Side-chain replacements in a minibinder against ThiS

The target is the ThiS protein from Gammaproteobacteria: MPSLQRIVTCTTEGAATVLMTIYLNQQAIQTDISSSLFHLHAQLSLPSQGCVFSLNGQVVPRSEWQHTKLNSGDEISLFQAIAGG

The starting design is a 94-residue minibinder: SEELSDEEIEEMVKSSIALVKDPKFKDAKLLEDDKIAILKEIMMHMALLLSYFEDRKELEKVIERVAKKNNIEGDGEELLDLMMKYFTEFMKNQ

Backbone model:
């Protein structure tokens, strides 16, 4: 029933979410195709402090998260400095 | 709160600089168990510093100020690069 599907998508006016797969600590997760490390940090609901990512074996400090765009298949490691208090 | 005091930042910078300047910690792959706990504590300090500042140049200035105050050789950019190199090697061994 392509006409019913088209009507539903038309009401959203072309706002489609495209997801890609990345690997966080070797676990596959999905994120928006346009994600940066900044968006990923927010998506994971992580604390504002004490989180460090590496991207494909390179540490990326918080100052660089906004400009660090992710690609499908990227390997990301997360280090958390605080165990809760 | 989310904010670190100036004293907390200075303490973490001092401990991080001391680690990267200490020849005992140059080869993270061969660390003994008693040194691993000390390394992890200082790596937690580095992680807090690397995650706190949204402007790399601001962090470099803080590192340089603390280094000069404590008579430690190296400018802020050089010391930050060393800290990131050590942290990268630490994460590879997790």
């Amino acid at each position: 029933m392509p006409s019913l599907q088209r009507i539903v998508t038309c009401t959203t006016e072309g706002a489609a979410t495209v997801l890609m797969t990345i690997y966080l600590n070797q676990q596959a997760i999905q994120t928006d195709i346009s994600s940066s490390l900044f968006h990923l940090h927010a998506q994971l609901s992580l604390p504002s402090q004490g989180c460090v990512f590496s991207l494909n074996g390179q540490v990326v400090p918080r100052s660089e998260w906004q400009h660090t765009k992710l690609n499908s298949g990227d390997e990301i490691s997360l280090f958390q400095a605080i165990a809760g208090g | 709160s989310e904010e670190l005091s100036d004293e907390e930042i200075e303490e973490m910078v001092k401990s991080s600089i001391a680690l990267v300047k200490d020849p005992k910690f140059k080869d993270a792959k061969l660390l003994e168990d008693d040194k691993i706990a000390i390394l992890k504590e200082i790596m937690m300090h580095m992680a807090l510093l690397l995650s706190y500042f949204e402007d790399r140049k601001e962090l470099e200035k803080v590192i340089e100020r603390v280094a000069k105050k404590n008579n430690i050789e190296g400018d802020g950019e050089e010391l930050l690069d060393l800290m990131m190199k050590y942290f990268t090697e630490f994460m590879k061994n997790q």

The site on ThiS centres on a hydrophobic patch formed by strand residues Val52 and Phe79 and loop residue Val59. Around it lie Gln49, Gly50, Ser54, Pro61, Arg62, Ala81 and Ile82. The binder covers this surface mainly with helices 3 and 5.

All structures and binding effects here come from computer predictions of the complex, not from measurement. Each round makes one or more replacements in the best design so far, called the reference, and is compared with it.

Round 1. S51D, E54P and F87M change three contacts: binder Ser51 hydrogen-bonds to target Gly50, binder Glu54 pairs with target Arg62, and binder Phe87 covers the hydrophobic patch. In silico, affinity is about on par with the reference, which stays. The new aspartate takes over the salt bridge to Arg62, possibly offsetting the loss of the glutamate, while the methionine still touches target Val52 and Val59.

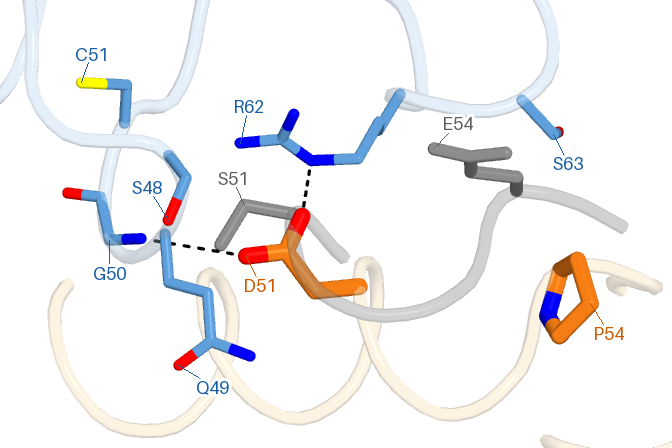
S51D and E54P near target Gly50, Arg62 and Ser63, with old side chains gray, new ones orange and target residues blue. Each close-up shows one of several predicted models, with close polar atoms joined by dashes; the description keeps to bonds found in a majority of the models.

Round 2. F53D, M84T and F87V replace binder Phe53, which grazes target Arg62 and Ser63, binder Met84, which rests on target Pro61, and binder Phe87 over the patch. The predicted binding call is a loss. The variant cannot be placed reliably, but valine may be too short to cover what phenylalanine does.

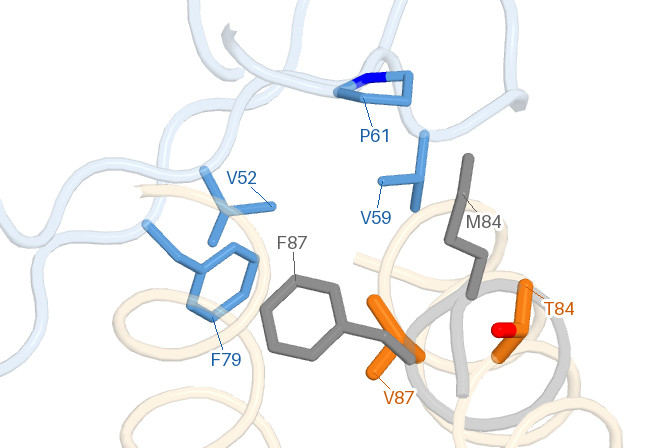
F87V and M84T beside target Val52, Val59, Pro61 and Phe79.

Round 3. E2L, F87M and T88V alter binder Glu2, whose backbone bonds to target Gln49, along with binder Phe87 and its neighbour Thr88, which brushes target Gly57 and Val59. The replacements are predicted to spare affinity, and the reference is kept. The new contacts are uncertain, though flexible, nonpolar methionine again seems an adequate substitute over the patch.

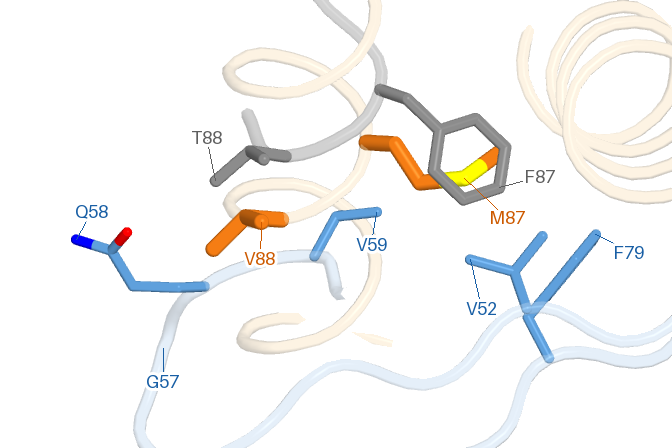
F87M and T88V beside target Val52, Gly57, Val59 and Phe79.

Round 4. M91L changes only binder Met91, which lies against target Ser54, Val59, Ser77 and Phe79. Modelled affinity after the replacement is reduced. No dependable geometry emerges. Since both side chains are hydrophobic, the likely issue is shape, with branched leucine lacking methionine's reach and flexibility.

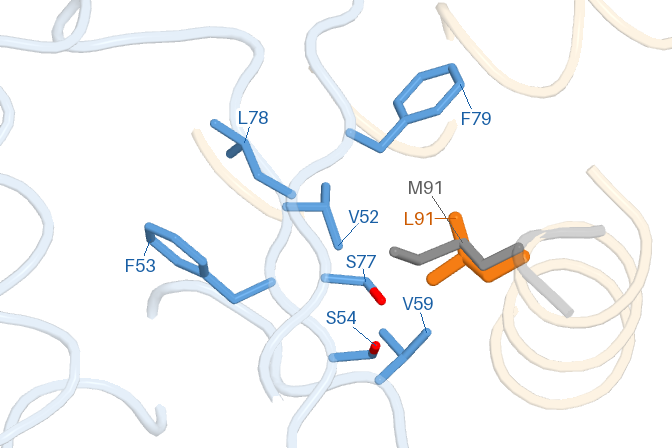
M91L laid onto the reference's pose, near target Ser54, Val59, Ser77 and Phe79.

Round 5. L4S, L50E and E54Y replace binder Leu4, which skims target Gln49, binder Leu50, which sits on target Pro61, and the glutamate paired with target Arg62. Computed affinity declines relative to the reference. The binding mode is unresolved, but a charge beside the hydrophobic patch and the removal of a salt bridge could each contribute.

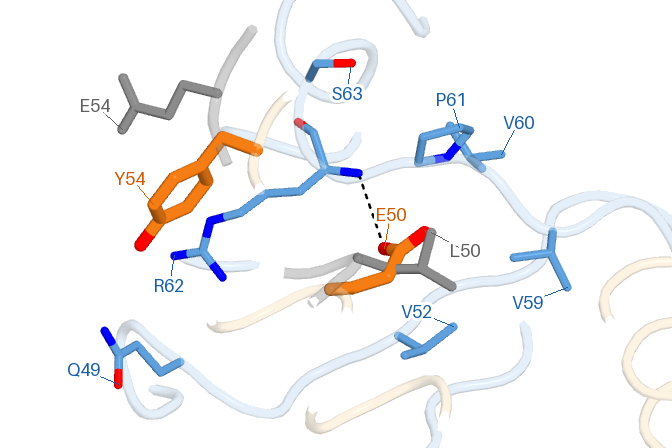
L50E and E54Y near target Val59, Pro61 and Arg62.

Round 6. L50F, F87M and T88V revisit the binder's contacts with target Pro61, the patch and the Gly57 loop. The computed binding call is essentially no change, so none is carried forward. Although the model leaves the contacts unsettled, phenylalanine appears tolerable at binder position 50.

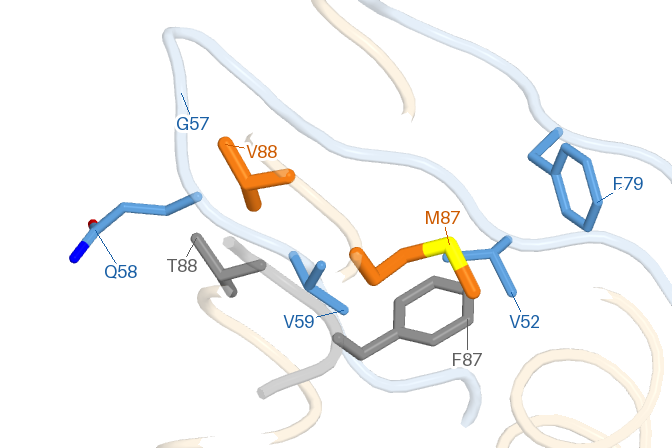
F87M and T88V with target Val52, Gly57, Val59 and Phe79.

Round 7. E2Y, E3Q and L50W change two binder glutamates near target Gln49 and the leucine on target Pro61. Together they are predicted to compromise affinity. Tryptophan may be too bulky for this position, but there is no trustworthy structure to check that against.

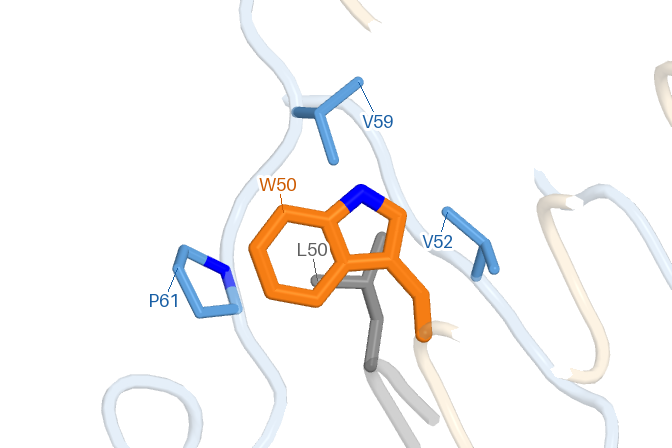
L50W near target Val52, Val59 and Pro61.

Round 8. L50V, E54R and M91I affect the binder's contacts with target Pro61, Arg62 and Phe79, respectively. Affinity after these replacements is expected to be reduced. With the placement in doubt, chemistry suggests two causes: arginine brings a like charge toward Arg62, and isoleucine, like leucine in round 4, is shorter than methionine.

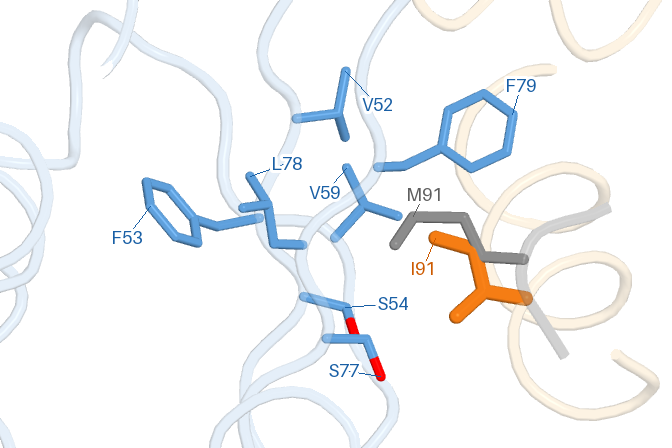
M91I near target Ser54, Val59, Ser77 and Phe79.

Round 9. F53W, E54W and M84E replace two binder loop residues beside target Arg62 and the methionine on target Pro61. In silico, affinity falls below that of the reference. The new side chains cannot be located with confidence. Giving up a salt bridge while turning a nonpolar contact into a charged one is a plausible cost.

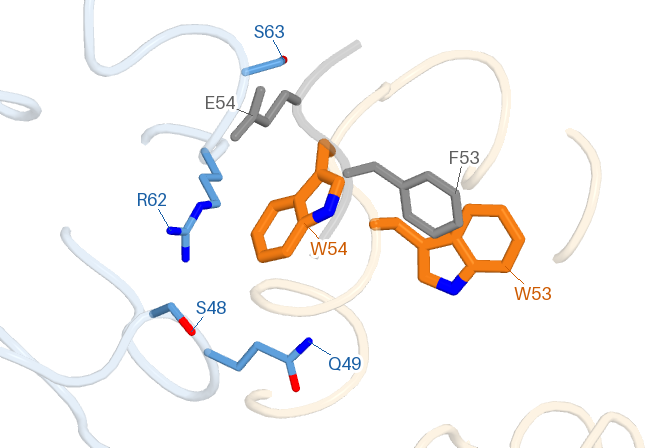
E54W and F53W near target Gln49, Arg62 and Ser63.

Round 10. A47K, F87L and K92Q change binder Ala47 and Phe87, both touching target Phe79, and binder Lys92, just within reach of target Gly57. The modelled binding call is a loss. The complex is poorly defined, but a long, charged lysine probably fits badly where alanine meets an aromatic ring.

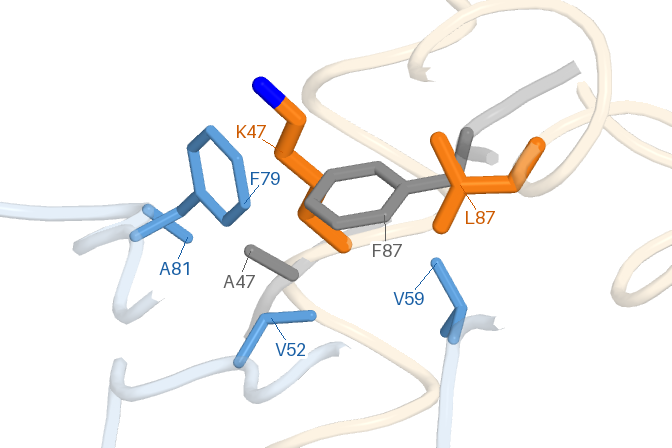
A47K and F87L beside target Val52, Val59, Phe79 and Ala81.

Round 11. E2L, S51E and M84F replace binder residues that contact target Gln49, Gly50 and Pro61, respectively. The combination compromises predicted affinity. No reliable arrangement is found, though glutamate and phenylalanine might crowd spaces that hold serine and methionine.

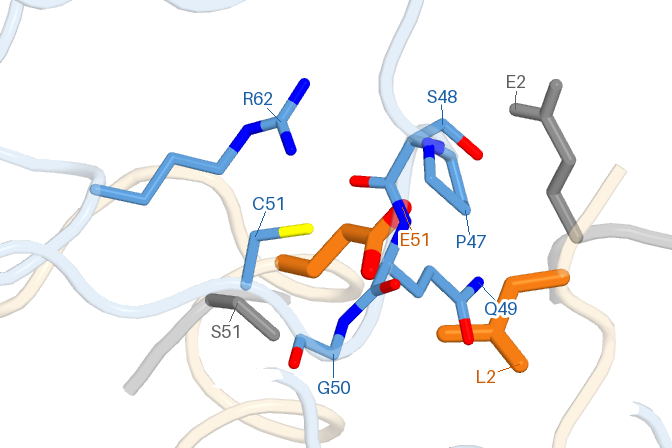
S51E and E2L laid onto the reference's pose, near target Gln49, Gly50 and Arg62.

Round 12. E2H, L80Y and M84A change binder Glu2, bonded through its backbone to target Gln49, binder Leu80, which has no lasting target contact, and binder Met84 on target Pro61. Predicted affinity is greatly improved, and this variant becomes the reference. Binder Ala84 now meets target Val59, the tyrosine lightly touches target Val59 and Pro61, and the histidine holds no contact. Elsewhere, binder Leu50 gains target Val59 and the backbone of binder Glu54 bonds to target Ser63, while binder Ser51 loses its bond to target Gly50. The small alanine may let the binder settle differently, but no replacement can be credited alone.

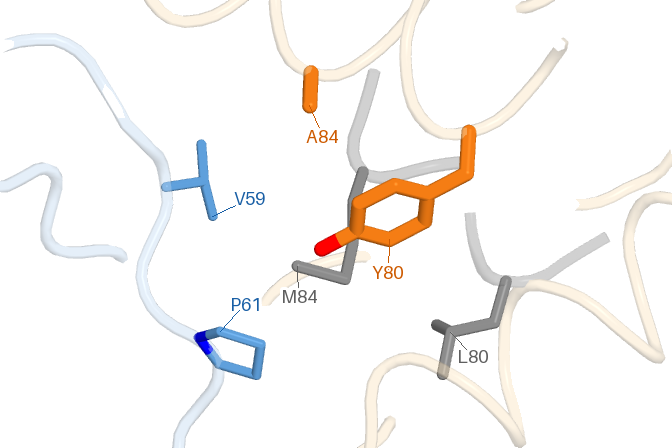
M84A and L80Y beside target Val59 and Pro61.

Round 13. T88H replaces binder Thr88, which in the new reference rests on target Gly57. In silico, affinity declines sharply. Histidine keeps that contact and adds a hydrogen bond to target Ser54, so the contacts do not explain the result. A rigid, polar ring may be costly to bury here.

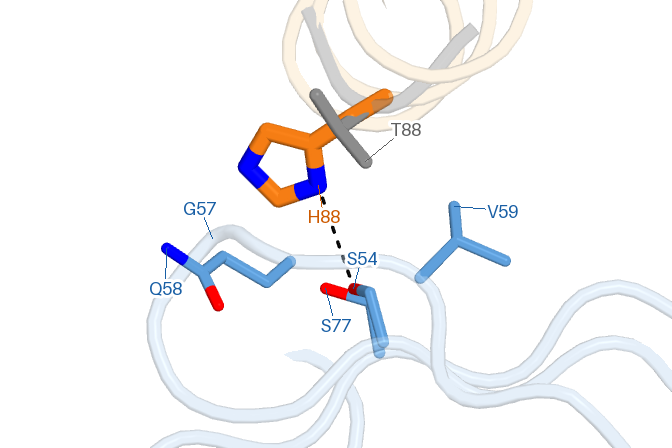
T88H near target Ser54, Gly57 and Val59.

Round 14. H2Y, L50F and T88I change the binder's unengaged His2, its Leu50 on target Val52 and Val59, and its Thr88 on target Gly57. The predicted binding call is a gain, and all three enter the reference. Phenylalanine keeps both valine contacts, while isoleucine spreads across target Ser54, Gly57, Gln58 and Val59. That broader packing is a likely contributor, although it is not tested separately.

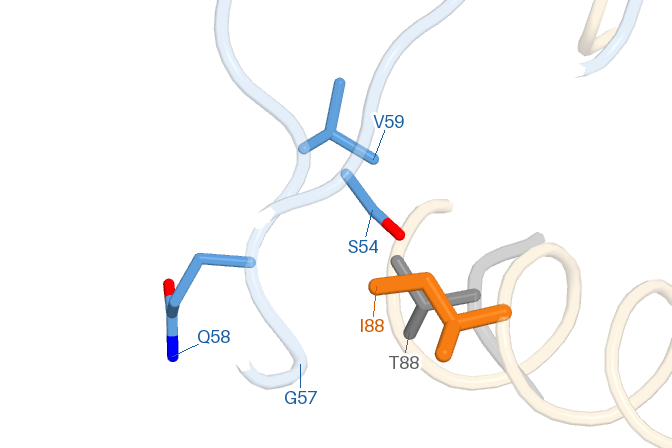
T88I beside target Ser54, Gly57, Gln58 and Val59.

Round 15. M44N replaces binder Met44 in helix 3, which lies on target Phe79 and Ala81. The replacement boosts modelled affinity and is carried forward. Asparagine touches target Ile82 and hydrogen-bonds to its backbone. Binder Phe90 also gains target Phe79, while binder Met91 loses target Leu78. A short amide probably suits this edge of the site because the loop offers an available backbone partner.

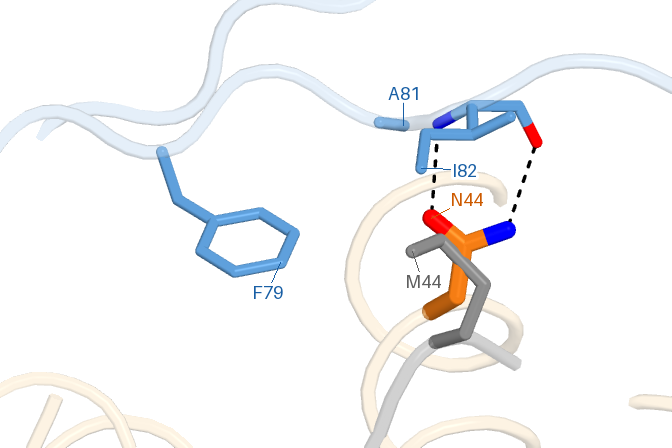
M44N near target Phe79, Ala81 and Ile82.

Round 16. Y2W, A47I and F50E alter binder Tyr2, now touching target Gln49 and Ala83, binder Ala47 on target Phe79 and Ala81, and binder Phe50 on the patch's two valines. Computed affinity is greatly reduced. The pose is uncertain, but crowding at position 47 and charge at position 50 would agree with rounds 10 and 5.

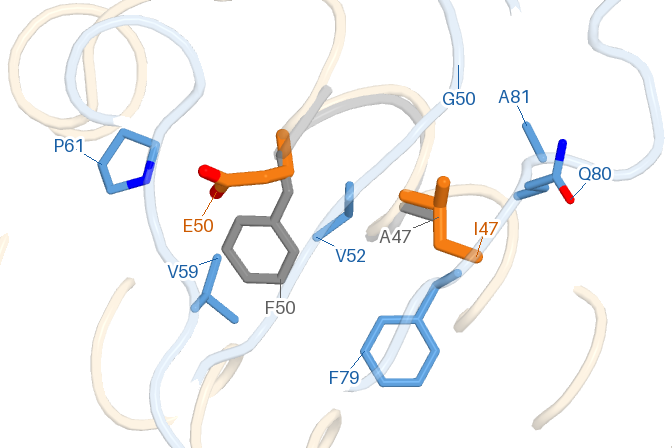
A47I and F50E near target Val52, Val59, Phe79 and Ala81.

Round 17. N44V, A47Q and I88Y replace the binder residues on target Ile82, on Phe79 and Ala81, and along the Gly57 loop. In silico, affinity drops far below that of the reference. Valine loses Ile82, glutamine keeps only Phe79, and tyrosine gives up target Gln58 and Val59. Binder Phe87 and Phe90 also lose contacts with the patch, suggesting a generally poorer fit.

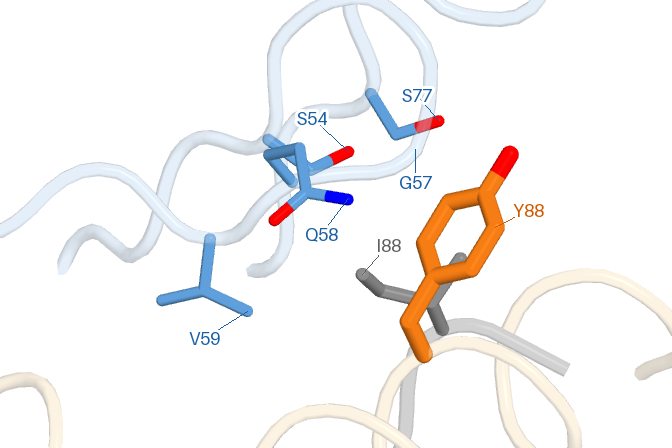
I88Y beside target Ser54, Gly57, Gln58 and Val59.

Round 18. N44I, S51V and F90A change the binder's contacts with target Ile82, Gly50 and Phe79, respectively. The predicted binding call is a large loss. Valine still meets Gly50, but neither isoleucine nor alanine stays in touch with the target. The missing hydrogen bond and aromatic packing may both matter.

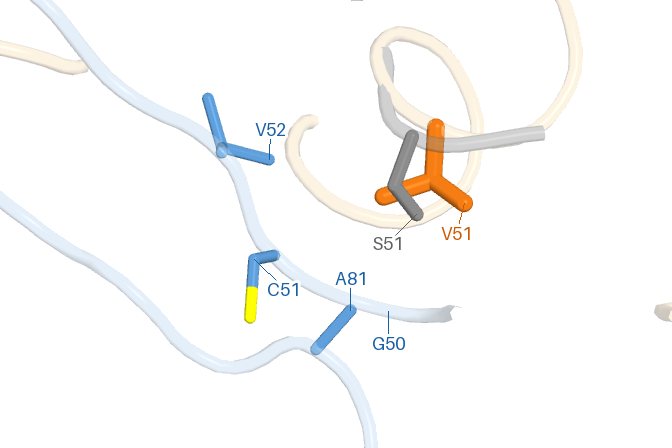
S51V near target Gly50, Cys51, Val52 and Ala81.

Round 19. Y2L replaces binder Tyr2, which leans on target Ala83 and bonds through its backbone to target Gln49. The replacement largely spares predicted affinity, and the reference stays. Leucine keeps the backbone bond and rests against Gln49, while binder Asp55 gains a hydrogen bond to target Ser63. A backbone interaction probably depends little on the side chain.

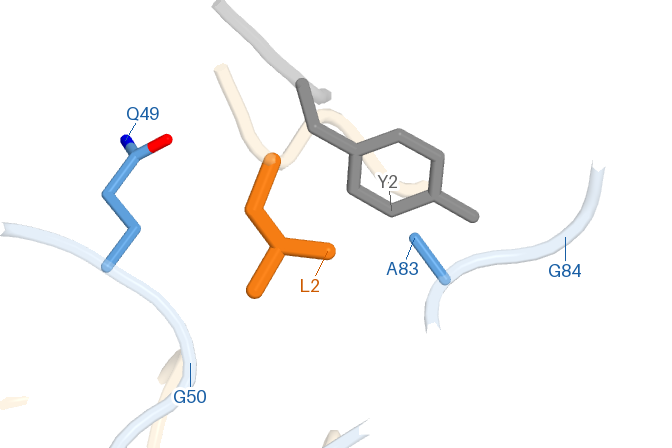
Y2L near target Gln49 and Ala83.

The best design overall is the one from round 15, carrying E2Y, M44N, L50F, L80Y, M84A and T88I relative to the start. Its interface is modelled with confidence, and it is predicted to bind far better than the starting design.

Its sequence is: SYELSDEEIEEMVKSSIALVKDPKFKDAKLLEDDKIAILKEIMNHMALLFSYFEDRKELEKVIERVAKKNNIEGDGEELYDLMAKYFIEFMKNQ

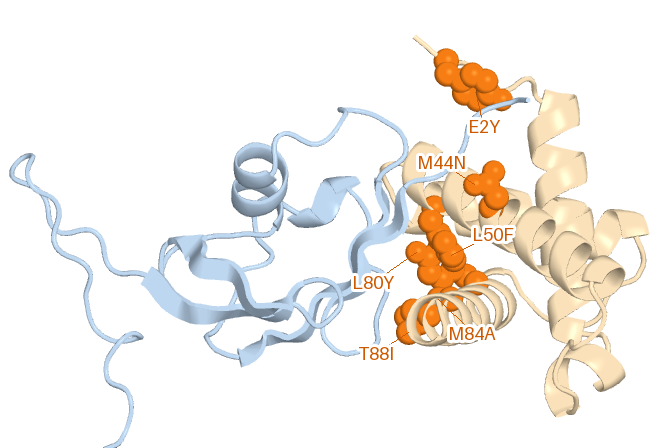
The whole final complex, with the target pale blue, the binder pale orange and side chains that differ from the start as orange spheres.

Against ThiS, the predictions favor a binder that covers target Val52, Val59 and Phe79 with well-fitted nonpolar side chains. Binder Phe50, Phe87, Phe90 and Met91 provide that cover. Methionine appears acceptable at binder position 87, whereas leucine at 91 is a predicted loss on its own. Small residues are favored at binder positions 47 and 84, the latter together with Tyr80, although this evidence comes from combined replacements.

At the rim, the predictions favor isoleucine at binder position 88 against the target's Gly57 loop, and asparagine at binder position 44 to bond with the backbone of target Ile82. Binder position 2 accepts tyrosine or leucine about equally. The changes to avoid, going by the designs with weaker predicted binding, are rings at binder position 88, bulk at 47, negative charge at 50, branched nonpolar residues at 44 or 91, trimming Phe90, and removing Glu54 without supplying another acidic partner for target Arg62.